# A helical minibinder on an EfeO-type cupredoxin-like domain

The surface covered by this binder was a polar patch of strands, loops and a little helix, with arginines and aspartates set around a tyrosine and nearby histidines. It belonged to an EfeO-type cupredoxin-like domain-containing protein from an Acidobacteriota bacterium.

Target sequence: MMVTWRFVRAGSMAILLAACADCSSSSPSPTPTPAPTPTPTPGGGTITIANNAVSPRNITIARGSQVTFVNNDSRRHDMYSNPHPEHTDCPEINDVGTLNPGQSRQTGNMNTVRTCGYHDHNQDTVVSLQGTITIQ

The starting binder, 91 residues in two helices: DLILILMIQQLIQLFQQLQDLYQAYQDIQKSQRHRREQQRRNRGTMTERQRRFDREDERNDRRAIRQIRIQARQLIRAIRQTIRDIFDFLQ

Co-folded model of the target and the binder:
Amino acid sequence: MMVTWRFVRAGSMAILLAACADCSSSSPSPTPTPAPTPTPTPGGGTITIANNAVSPRNITIARGSQVTFVNNDSRRHDMYSNPHPEHTDCPEINDVGTLNPGQSRQTGNMNTVRTCGYHDHNQDTVVSLQGTITIQ
Amino acid sequence: DLILILMIQQLIQLFQQLQDLYQAYQDIQKSQRHRREQQRRNRGTMTERQRRFDREDERNDRRAIRQIRIQARQLIRAIRQTIRDIFDFLQ
């Protein structure tokens, strides 16, 4: 017995013709200004981990701010201050520590004007997981 | 033979999943070791925020290890079954 199924009907879609037939620019619109300089983000900045890489690798923040590390990767990443294995240059970065997939954490407040290096302690030689935070 | 190729591809995928679990287990062990070392090194200067995160991480690690063990047993059973299926097909 051959079974014929009509699983798909002809569309029952009512198309709304919400056409503004006289959408004229009745007054000259000001030309949009070029994209403004990005407004500083509260709390410093964000470094995202995906595809076994940090992005942005190098970030500049205001003194006293924090950096949020976001793990969008499927692997755990342990973010620590340089140098490996002592992690002593910028202890505020060590507050991030372990990031399981989907987890986010912030550094401590970074109050000293300097440039801090960081890395993934589980993958300390992988350059794509290394970068800097510059405090100004 | 298409059927045999598909069974071999399934076996490869199961071993890849088991390797991923092993990597996750090794990553947890590395994190636990390093957390203990940092706690020893920085005992007098640990913040309450750091202590809270360490407690959370310890709970999450124990939970993750339990899940890895469960999933590893399931993968090993599936690997054994796939190997039996391949052997039966070749008979």
């Amino acid at each position: 017995m051959m079974v014929t199924w009509r699983f798909v009907r002809a569309g029952s879609m009512a198309i709304l013709l919400a056409a503004c037939a006289d959408c004229s620019s009745s007054s000259p619109s000001p030309t949009p200004t070029p994209a403004p300089t990005p407004t500083p983000t509260p709390g410093g900045g964000t470094i995202t981990i995906a595809n076994n890489a940090v992005s942005p690798r190098n970030i500049t923040i205001a003194r006293g701010s924090q950096v949020t590390f976001v793990n969008n990767d499927s692997r755990r990443h342990d973010m620590y201050s340089n140098p490996h294995p002592e992690h002593t240059d910028c202890p505020e970065i060590n507050d991030v520590g372990t990031l399981n997939p989907g987890q986010s954490r912030q550094t401590g407040n970074m109050n000293t004007v300097r440039t801090c290096g960081y890395h993934d302690h589980n993958q300390d030689t992988v350059v794509s997981l290394q970068g800097t935070i510059t405090i100004q | 033979d298409l059927i045999l190729i598909l069974m071999i591809q399934q076996l490869i995928q199961l071993f890849q999943q088991l390797q991923d679990l092993y990597q996750a287990y090794q990553d947890i062990q590395k994190s636990q070791r390093h957390r203990r070392e940092q706690q020893r090194r920085n005992r007098g200067t640990m913040t309450e925020r750091q202590r809270r995160f360490d407690r959370e991480d310890e709970r999450n690690d124990r939970r993750a290890i339990r899940q890895i063990r469960i999933q590893a047993r399931q993968l090993i059973r599936a690997i054994r079954q796939t190997i039996r299926d391949i052997f039966d097909f070749l008979q």

All structures and binding outcomes here were computed, and none was measured.

At the start, binder helix 1 ran across the target from Arg75 and Arg76, past Asn122 and His121, to Tyr80 and His87. Helix 2 formed salt bridges with target Asp95, Arg105 and Arg76. A script chose the binder substitutions, and each candidate was built on and compared with the baseline, the best design up to that point. Wherever a candidate could be placed confidently, its pose shifted, so contacts could also change away from the substitution.

## The flanks of the patch and the target's loops

The first candidate carried A64L, at a helix 2 alanine with no stable target contact. The substitution was expected to strengthen the complex, and it entered the baseline. Leu64 packed against target Trp5, while binder Glu56 lost its salt bridge to target Arg105. The longer side chain probably helped by reaching nonpolar surface that a methyl group could not.

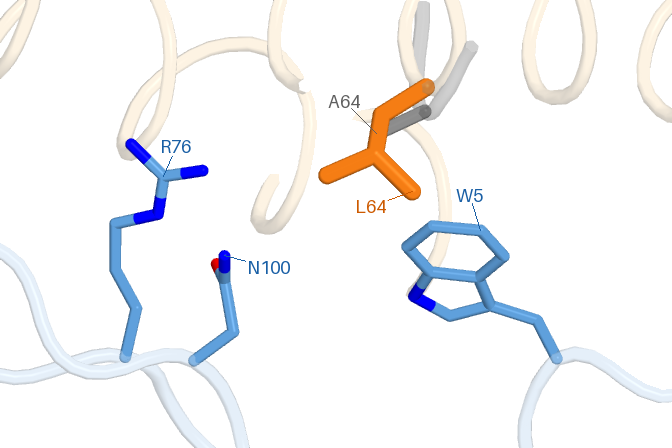
A64L with target Trp5, Arg76 and Asn100, with the old side chain gray, the new one orange and target residues blue, as in all close-ups. Here and below, any dashes link polar atoms that lie close in one sampled model; the text goes by what most predictions agree on, which may be fewer bonds.

Next came R35L/Q38Y/A78Y. On helix 1, Arg35 sat near the like charge of target Arg76, and Gln38 grazed target Pro85, Glu86 and His87; Ala78 on helix 2 had no partner. The model said the interface became far weaker, and the baseline stood. Tyr38 only brushed target Asn94, and Leu35 and Tyr78 held no contact. Any relief of charge repulsion was apparently outweighed, though no single substitution could be blamed.

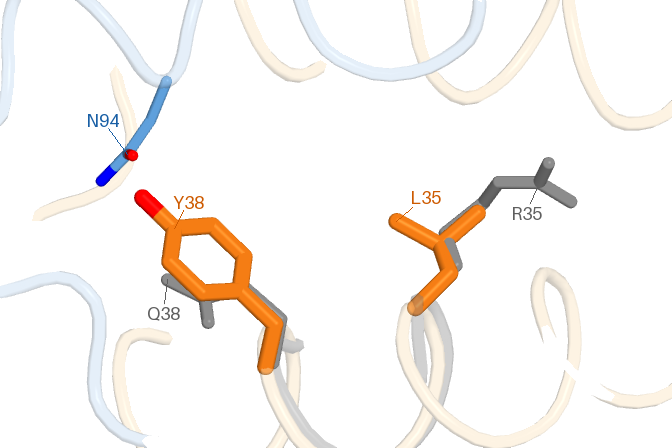
Q38Y and R35L with target Asn94, the old binder superposed on the new pose.

D27E/H34Y/D57S changed both helices. Binder Asp27 lay against target Arg75 and Arg76 and was salt-bridged to Arg75, His34 rested on target His121, and Asp57 paired with target Arg105. The predicted effect was a large drop in affinity, and the set was discarded. The binder could no longer be placed with confidence. Removing one carboxylate, extending another or enlarging the ring at position 34 could each have spoiled the fit.

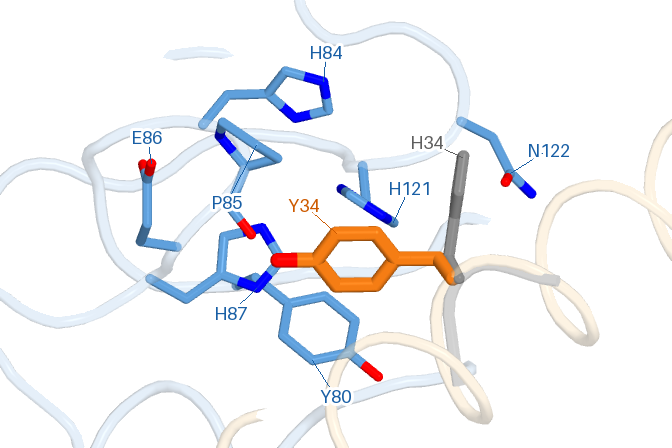
H34Y overlaid on the earlier pose, with target residues including Tyr80, His87, His121 and Asn122.

## Helix 2 over target Asp95 and Arg105

R49F replaced an arginine near the start of helix 2 that packed against target Asp95, formed a salt bridge with it and hydrogen-bonded to the backbone of target Gln106. This was expected to weaken the complex and was not kept. Phe49 found no lasting contact, and binder Gln50 lost its hydrogen bond to target Asp95. A phenyl ring offers neither charge nor hydrogen-bond donors, which likely explained the loss.

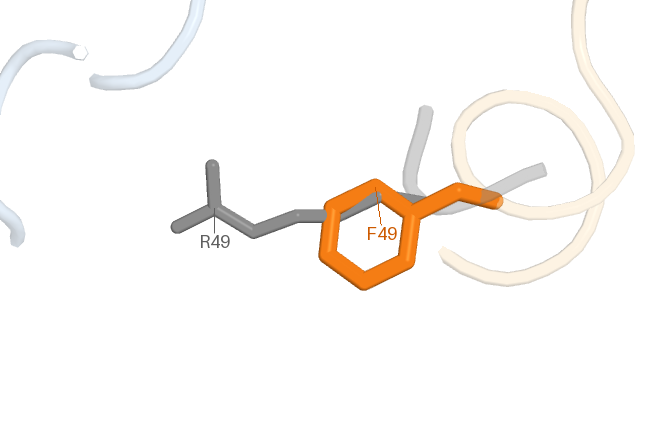
R49F, the old binder superposed on the new pose, with no target residue near enough to draw.

R49Q put a neutral amide in place of the same arginine and its bonds to target Asp95 and Gln106. According to the model, the interface weakened greatly, so Arg49 stayed. No reliable pose emerged. Polarity alone seemed insufficient: together, the two replacements suggested a need for arginine's charge and reach.

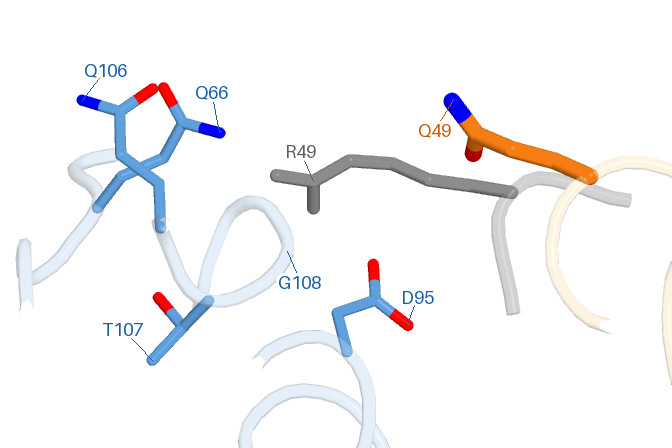
R49Q overlaid on the earlier pose, with target Gln66, Asp95, Gln106, Thr107 and Gly108.

One turn along, F53N removed a ring that lay against target Asp95 and Arg105. Predicted affinity rose, and this candidate became the baseline. Asn53 hydrogen-bonded to the backbone of target Asp95 and still leaned on Arg105, which regained its salt bridge with binder Glu56. A small amide probably suited these charged surroundings better than a bulky hydrophobe.

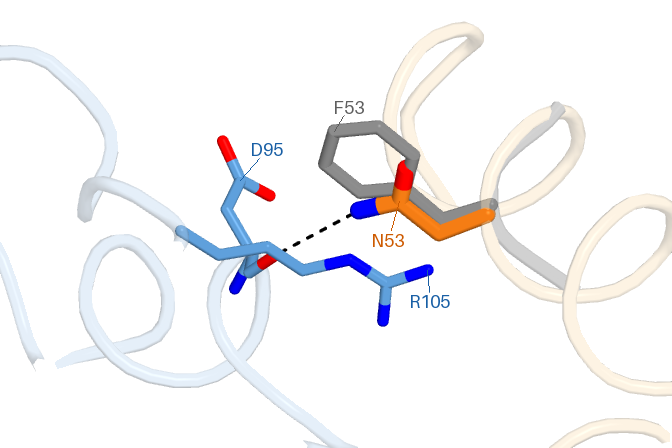
F53N with target Asp95 and Arg105, the old binder superposed on the new pose.

## Helix 1 along target Arg75 and Asn122

In Q23L/K30T/F89Y, binder Gln23 had rested on target Arg75, and Lys30 had packed against target Asn122 and hydrogen-bonded to its backbone. Phe89, at the end of helix 2, had no regular contact. A weaker complex was expected, and the baseline was retained. Leu23 and Tyr89 made no stable contact, while Thr30 kept the packing without the hydrogen bond. The lost helix 1 contacts were the likely cost.

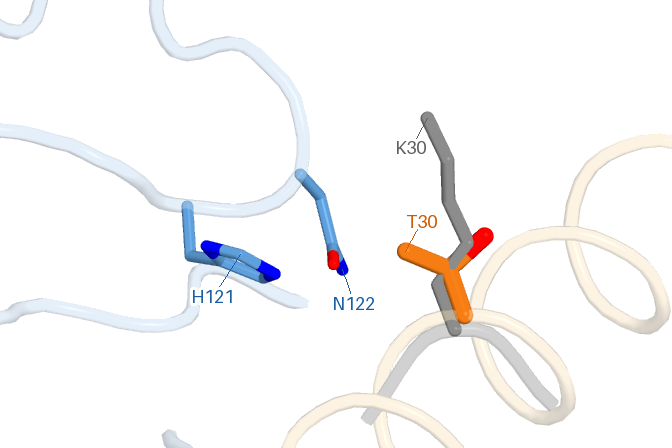
K30T with target His121 and Asn122.

Q23R/I28V/K30R altered the same partners of target Arg75 and Asn122, along with binder Ile28, which lay against target Arg76. The model reported a weaker interface, and none was carried forward. Val28 and Arg30 preserved the packing, but the backbone hydrogen bond went. Arg23 brought positive charge close to target Arg75, against which binder Asp27 no longer packed. These changes may have outweighed new packing by binder Gln38 on target Tyr80 and His87, and by binder Arg41 on target Glu86.

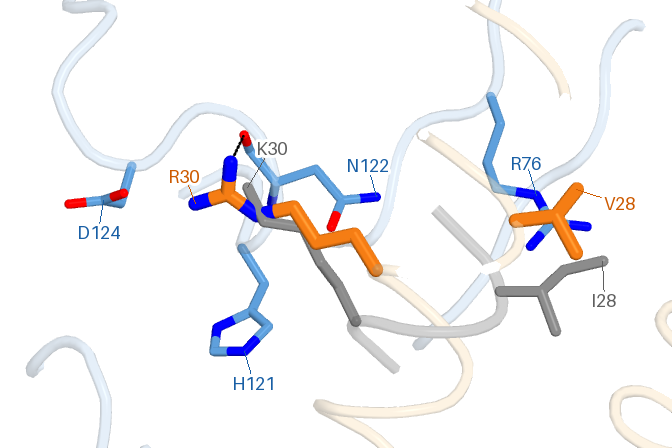
K30R and I28V with target Arg76, His121, Asn122 and Asp124.

## The far end of helix 2

D85W put a large aromatic in place of an aspartate that had no steady partner. Predicted affinity stayed about the same, and the baseline kept Asp85. The tryptophan did not engage the target either, so presumably it buried nothing useful.

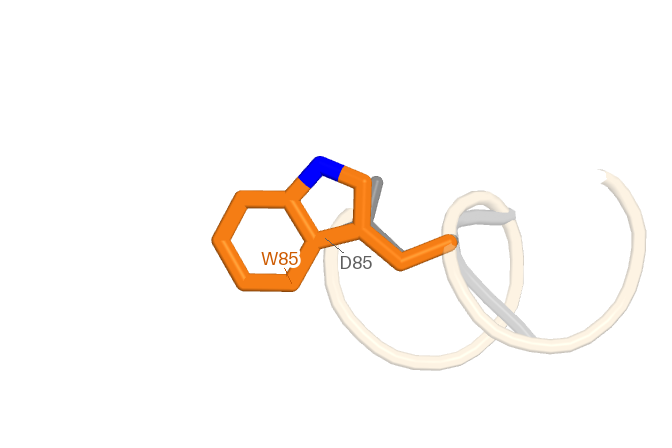
D85W, the old binder superposed on the new pose, with no target residue in drawing range.

F89Y then appeared alone, adding a hydroxyl to a ring without a persistent target contact. It was expected to leave the complex essentially unchanged and was not adopted. Tyr89 also went without a partner. This pointed to the helix 1 substitutions as the source of the loss in Q23L/K30T/F89Y.

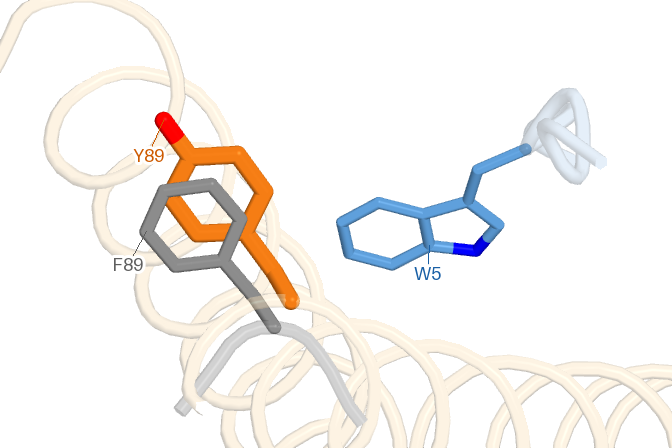
F89Y with target Trp5.

## Around target Tyr80 and His87

H34N/Q38M/D88E came next. Binder His34 had packed against and hydrogen-bonded to target Tyr80 and His121, Gln38 had skimmed the target loop from Pro85 to His87, and Asp88 had no partner. The model said the interface strengthened, and all three joined the baseline.

Asn34 kept the hydrogen bond to target Tyr80 and the packing on His121. Met38 settled against target Tyr80, His87 and Asn94, while Glu88 stayed free. Binder Asp27 gained a backbone hydrogen bond with target Asn122 and lost its packing on Arg75. Flexible methionine fits well against aromatic rings, making it a plausible contributor, but no candidate separated it from its companions.

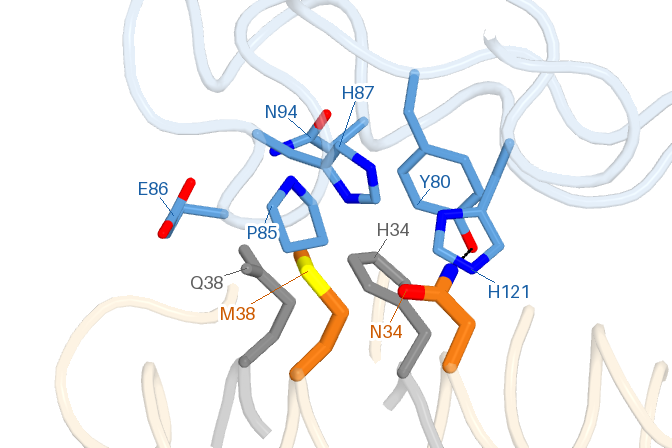
H34N and Q38M with target Tyr80, Pro85, Glu86, His87, Asn94 and His121.

## The rim and the start of helix 1

N60Q lengthened a helix 2 amide that just reached target Asn100. It made little difference to computed affinity, and Asn60 stayed. Gln60 made the same glancing contact, so the extra methylene apparently bought nothing.

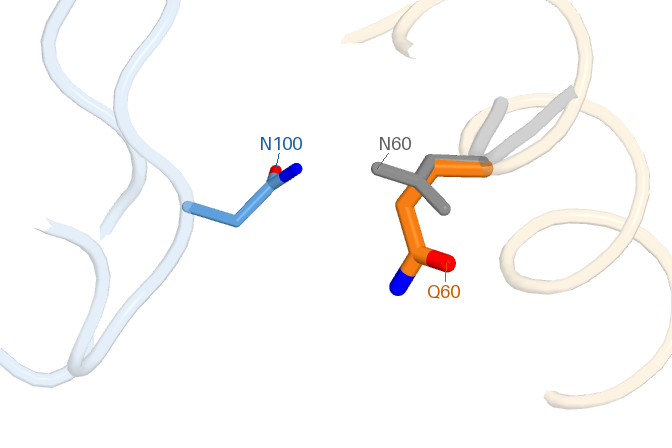
N60Q with target Asn100.

I5V trimmed an isoleucine early in helix 1, outside the interface. The complex was expected to hold about as well as before, and the baseline stood. Val5 was likewise out of contact, consistent with a conservative change away from the target.

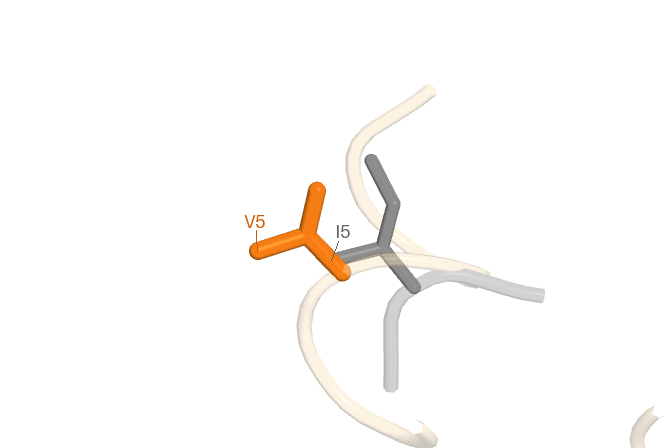
I5V, with no target residue close enough to show.

## Beside target Asn94 and Asp95

Q50M/L64A/Q74R lay entirely on helix 2. Gln50 had packed against target Asn94 and Asp95 and hydrogen-bonded to the latter. Leu64 by now only grazed target Arg76 and Asn100, and Gln74 had no partner. In the model the interface weakened, and the set was dropped. Met50 retained only the packing on target Asp95, and neither Ala64 nor Arg74 held a contact. Undoing the earlier A64L gain may have contributed, but the effects were not separable.

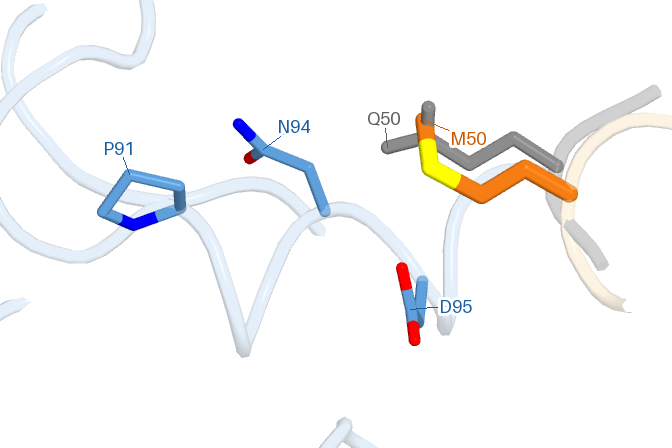
Q50M with target Pro91, Asn94 and Asp95.

Q50R changed only that glutamine, with its contacts to target Asn94 and Asp95. Predicted affinity was roughly unchanged, and Gln50 remained. Arg50 lay against target Asn94 without forming a salt bridge to Asp95. The glutamine's hydrogen bond therefore looked dispensable, and its loss alone was an unlikely explanation for the preceding result.

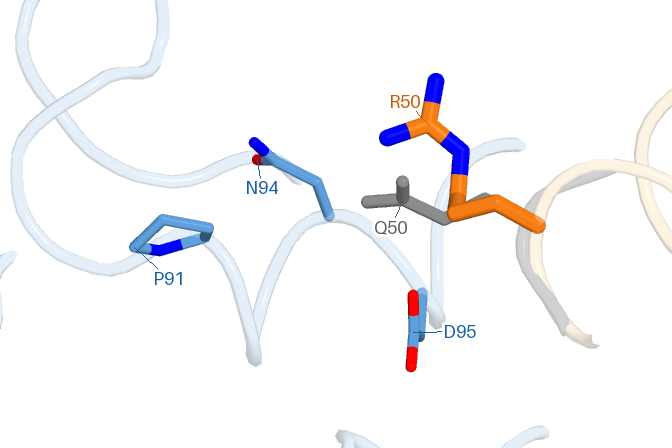
Q50R with target Pro91, Asn94 and Asp95.

## The target's N-terminal segment and the His121 loop

M7F introduced a ring early in helix 1, where methionine had no consistent contact. It was expected to leave the complex much as it was, and was not retained. Phe7 brushed target Val8, probably too lightly to matter.

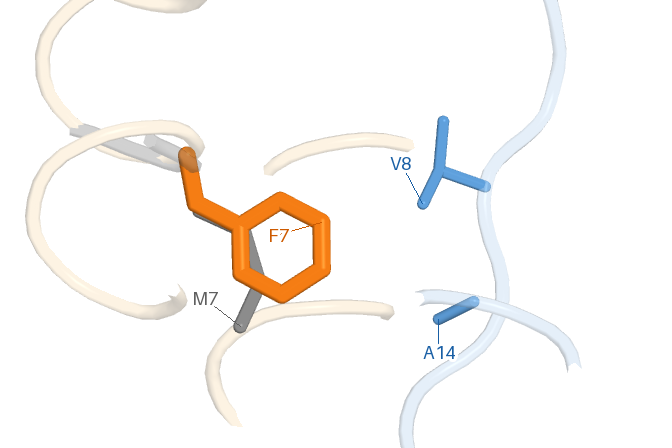
M7F with target Val8 and Ala14, the old binder superposed on the new pose.

L75W enlarged a helix 2 leucine that had no firm hold on the target. The modelled interface was about as good as before, and the baseline kept leucine. Trp75 formed no stable contact either; added bulk seemed of little use without a surface to settle on.

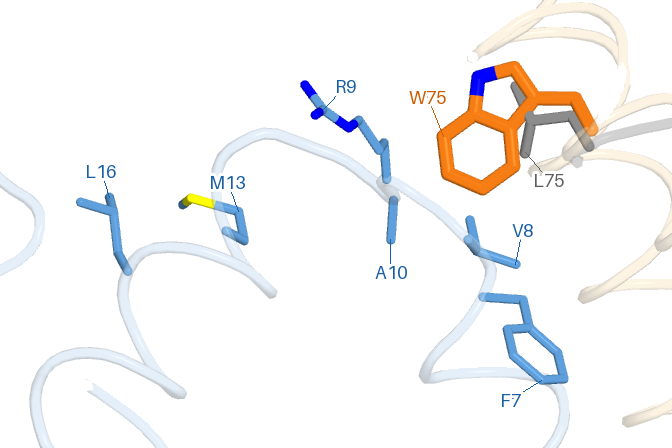
L75W with target Phe7, Val8, Arg9, Ala10, Met13 and Leu16.

N34D/Q81E/T82D added three carboxylates. Binder Asn34 had hydrogen-bonded to target Tyr80 and rested on His121, while Gln81 and Thr82 on helix 2 had no partners. Together they lowered predicted affinity and were not kept.

Asp34 packed against and hydrogen-bonded to target His121 but lost the bond to Tyr80. Glu81 formed a salt bridge with target Arg9, and Asp82 stayed free. Binder Lys30 moved its hydrogen bond from the backbone of target Asn122 to that of His121, and binder Met38 came off target Asn94. The rearrangement along helix 1 may have cost more than the outlying salt bridge returned, although no substitution was tested alone.

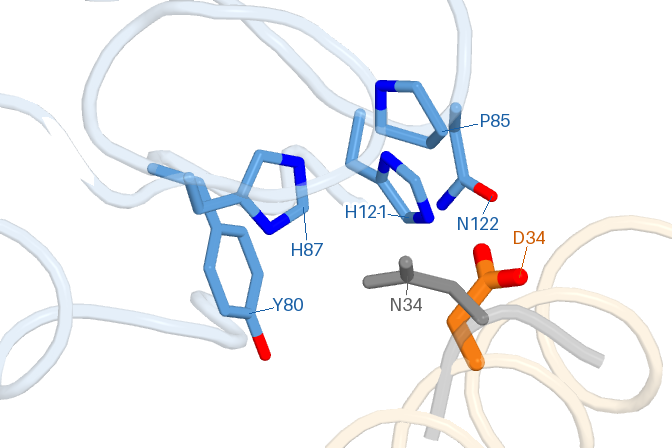
N34D with target Tyr80, Pro85, His87, His121 and Asn122.

## The whole interface

The best design was the baseline established by H34N/Q38M/D88E, which also carried A64L and F53N. It was predicted to be far better than the start, and its interface was modelled with confidence.

Its sequence: DLILILMIQQLIQLFQQLQDLYQAYQDIQKSQRNRREMQRRNRGTMTERQRRNDREDERNDRRLIRQIRIQARQLIRAIRQTIRDIFEFLQ

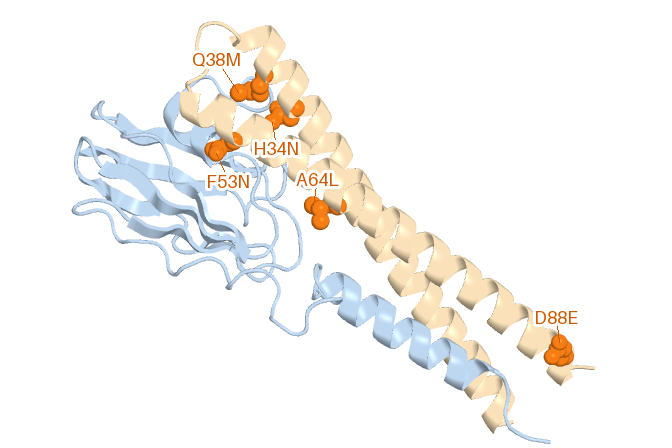
The whole final complex, with the target pale blue, the binder pale orange and side chains that differ from the start as orange spheres.

The predictions favored a largely polar binder that complemented the target's charges. In the best design, binder Asp27 paired with target Arg75, Asp61 with target Arg76, and Glu56 and Asp57 with target Arg105, though none of these acids was tested alone. The clearest preferences lay near target Asp95: arginine at binder position 49 over phenylalanine or glutamine, and asparagine at 53 over phenylalanine. Arg49 ended up packed against target Asp95 and hydrogen-bonded to the backbone of Thr107, so its value may have gone beyond its earlier salt bridge. Binder position 50 accepted glutamine or arginine, and 64 favored leucine over alanine, although its final contacts did not explain why.

On helix 1, where the evidence came from combined substitutions, the predictions favored Gln23 and Ile28 against the target's arginines, Lys30 reaching the backbone of target Asn122, a small neutral amide at 34 and methionine at 38 beside target Tyr80. Binder Ser31, never varied, hydrogen-bonded to target Arg76, Asp78 and Asn122. Sets that replaced Lys30, brought positive charge up to target Arg75, put tyrosine at 34 or 38, or put aspartate at 34 were all disfavored. Single aromatic substitutions outside the main patch brought no predicted gain.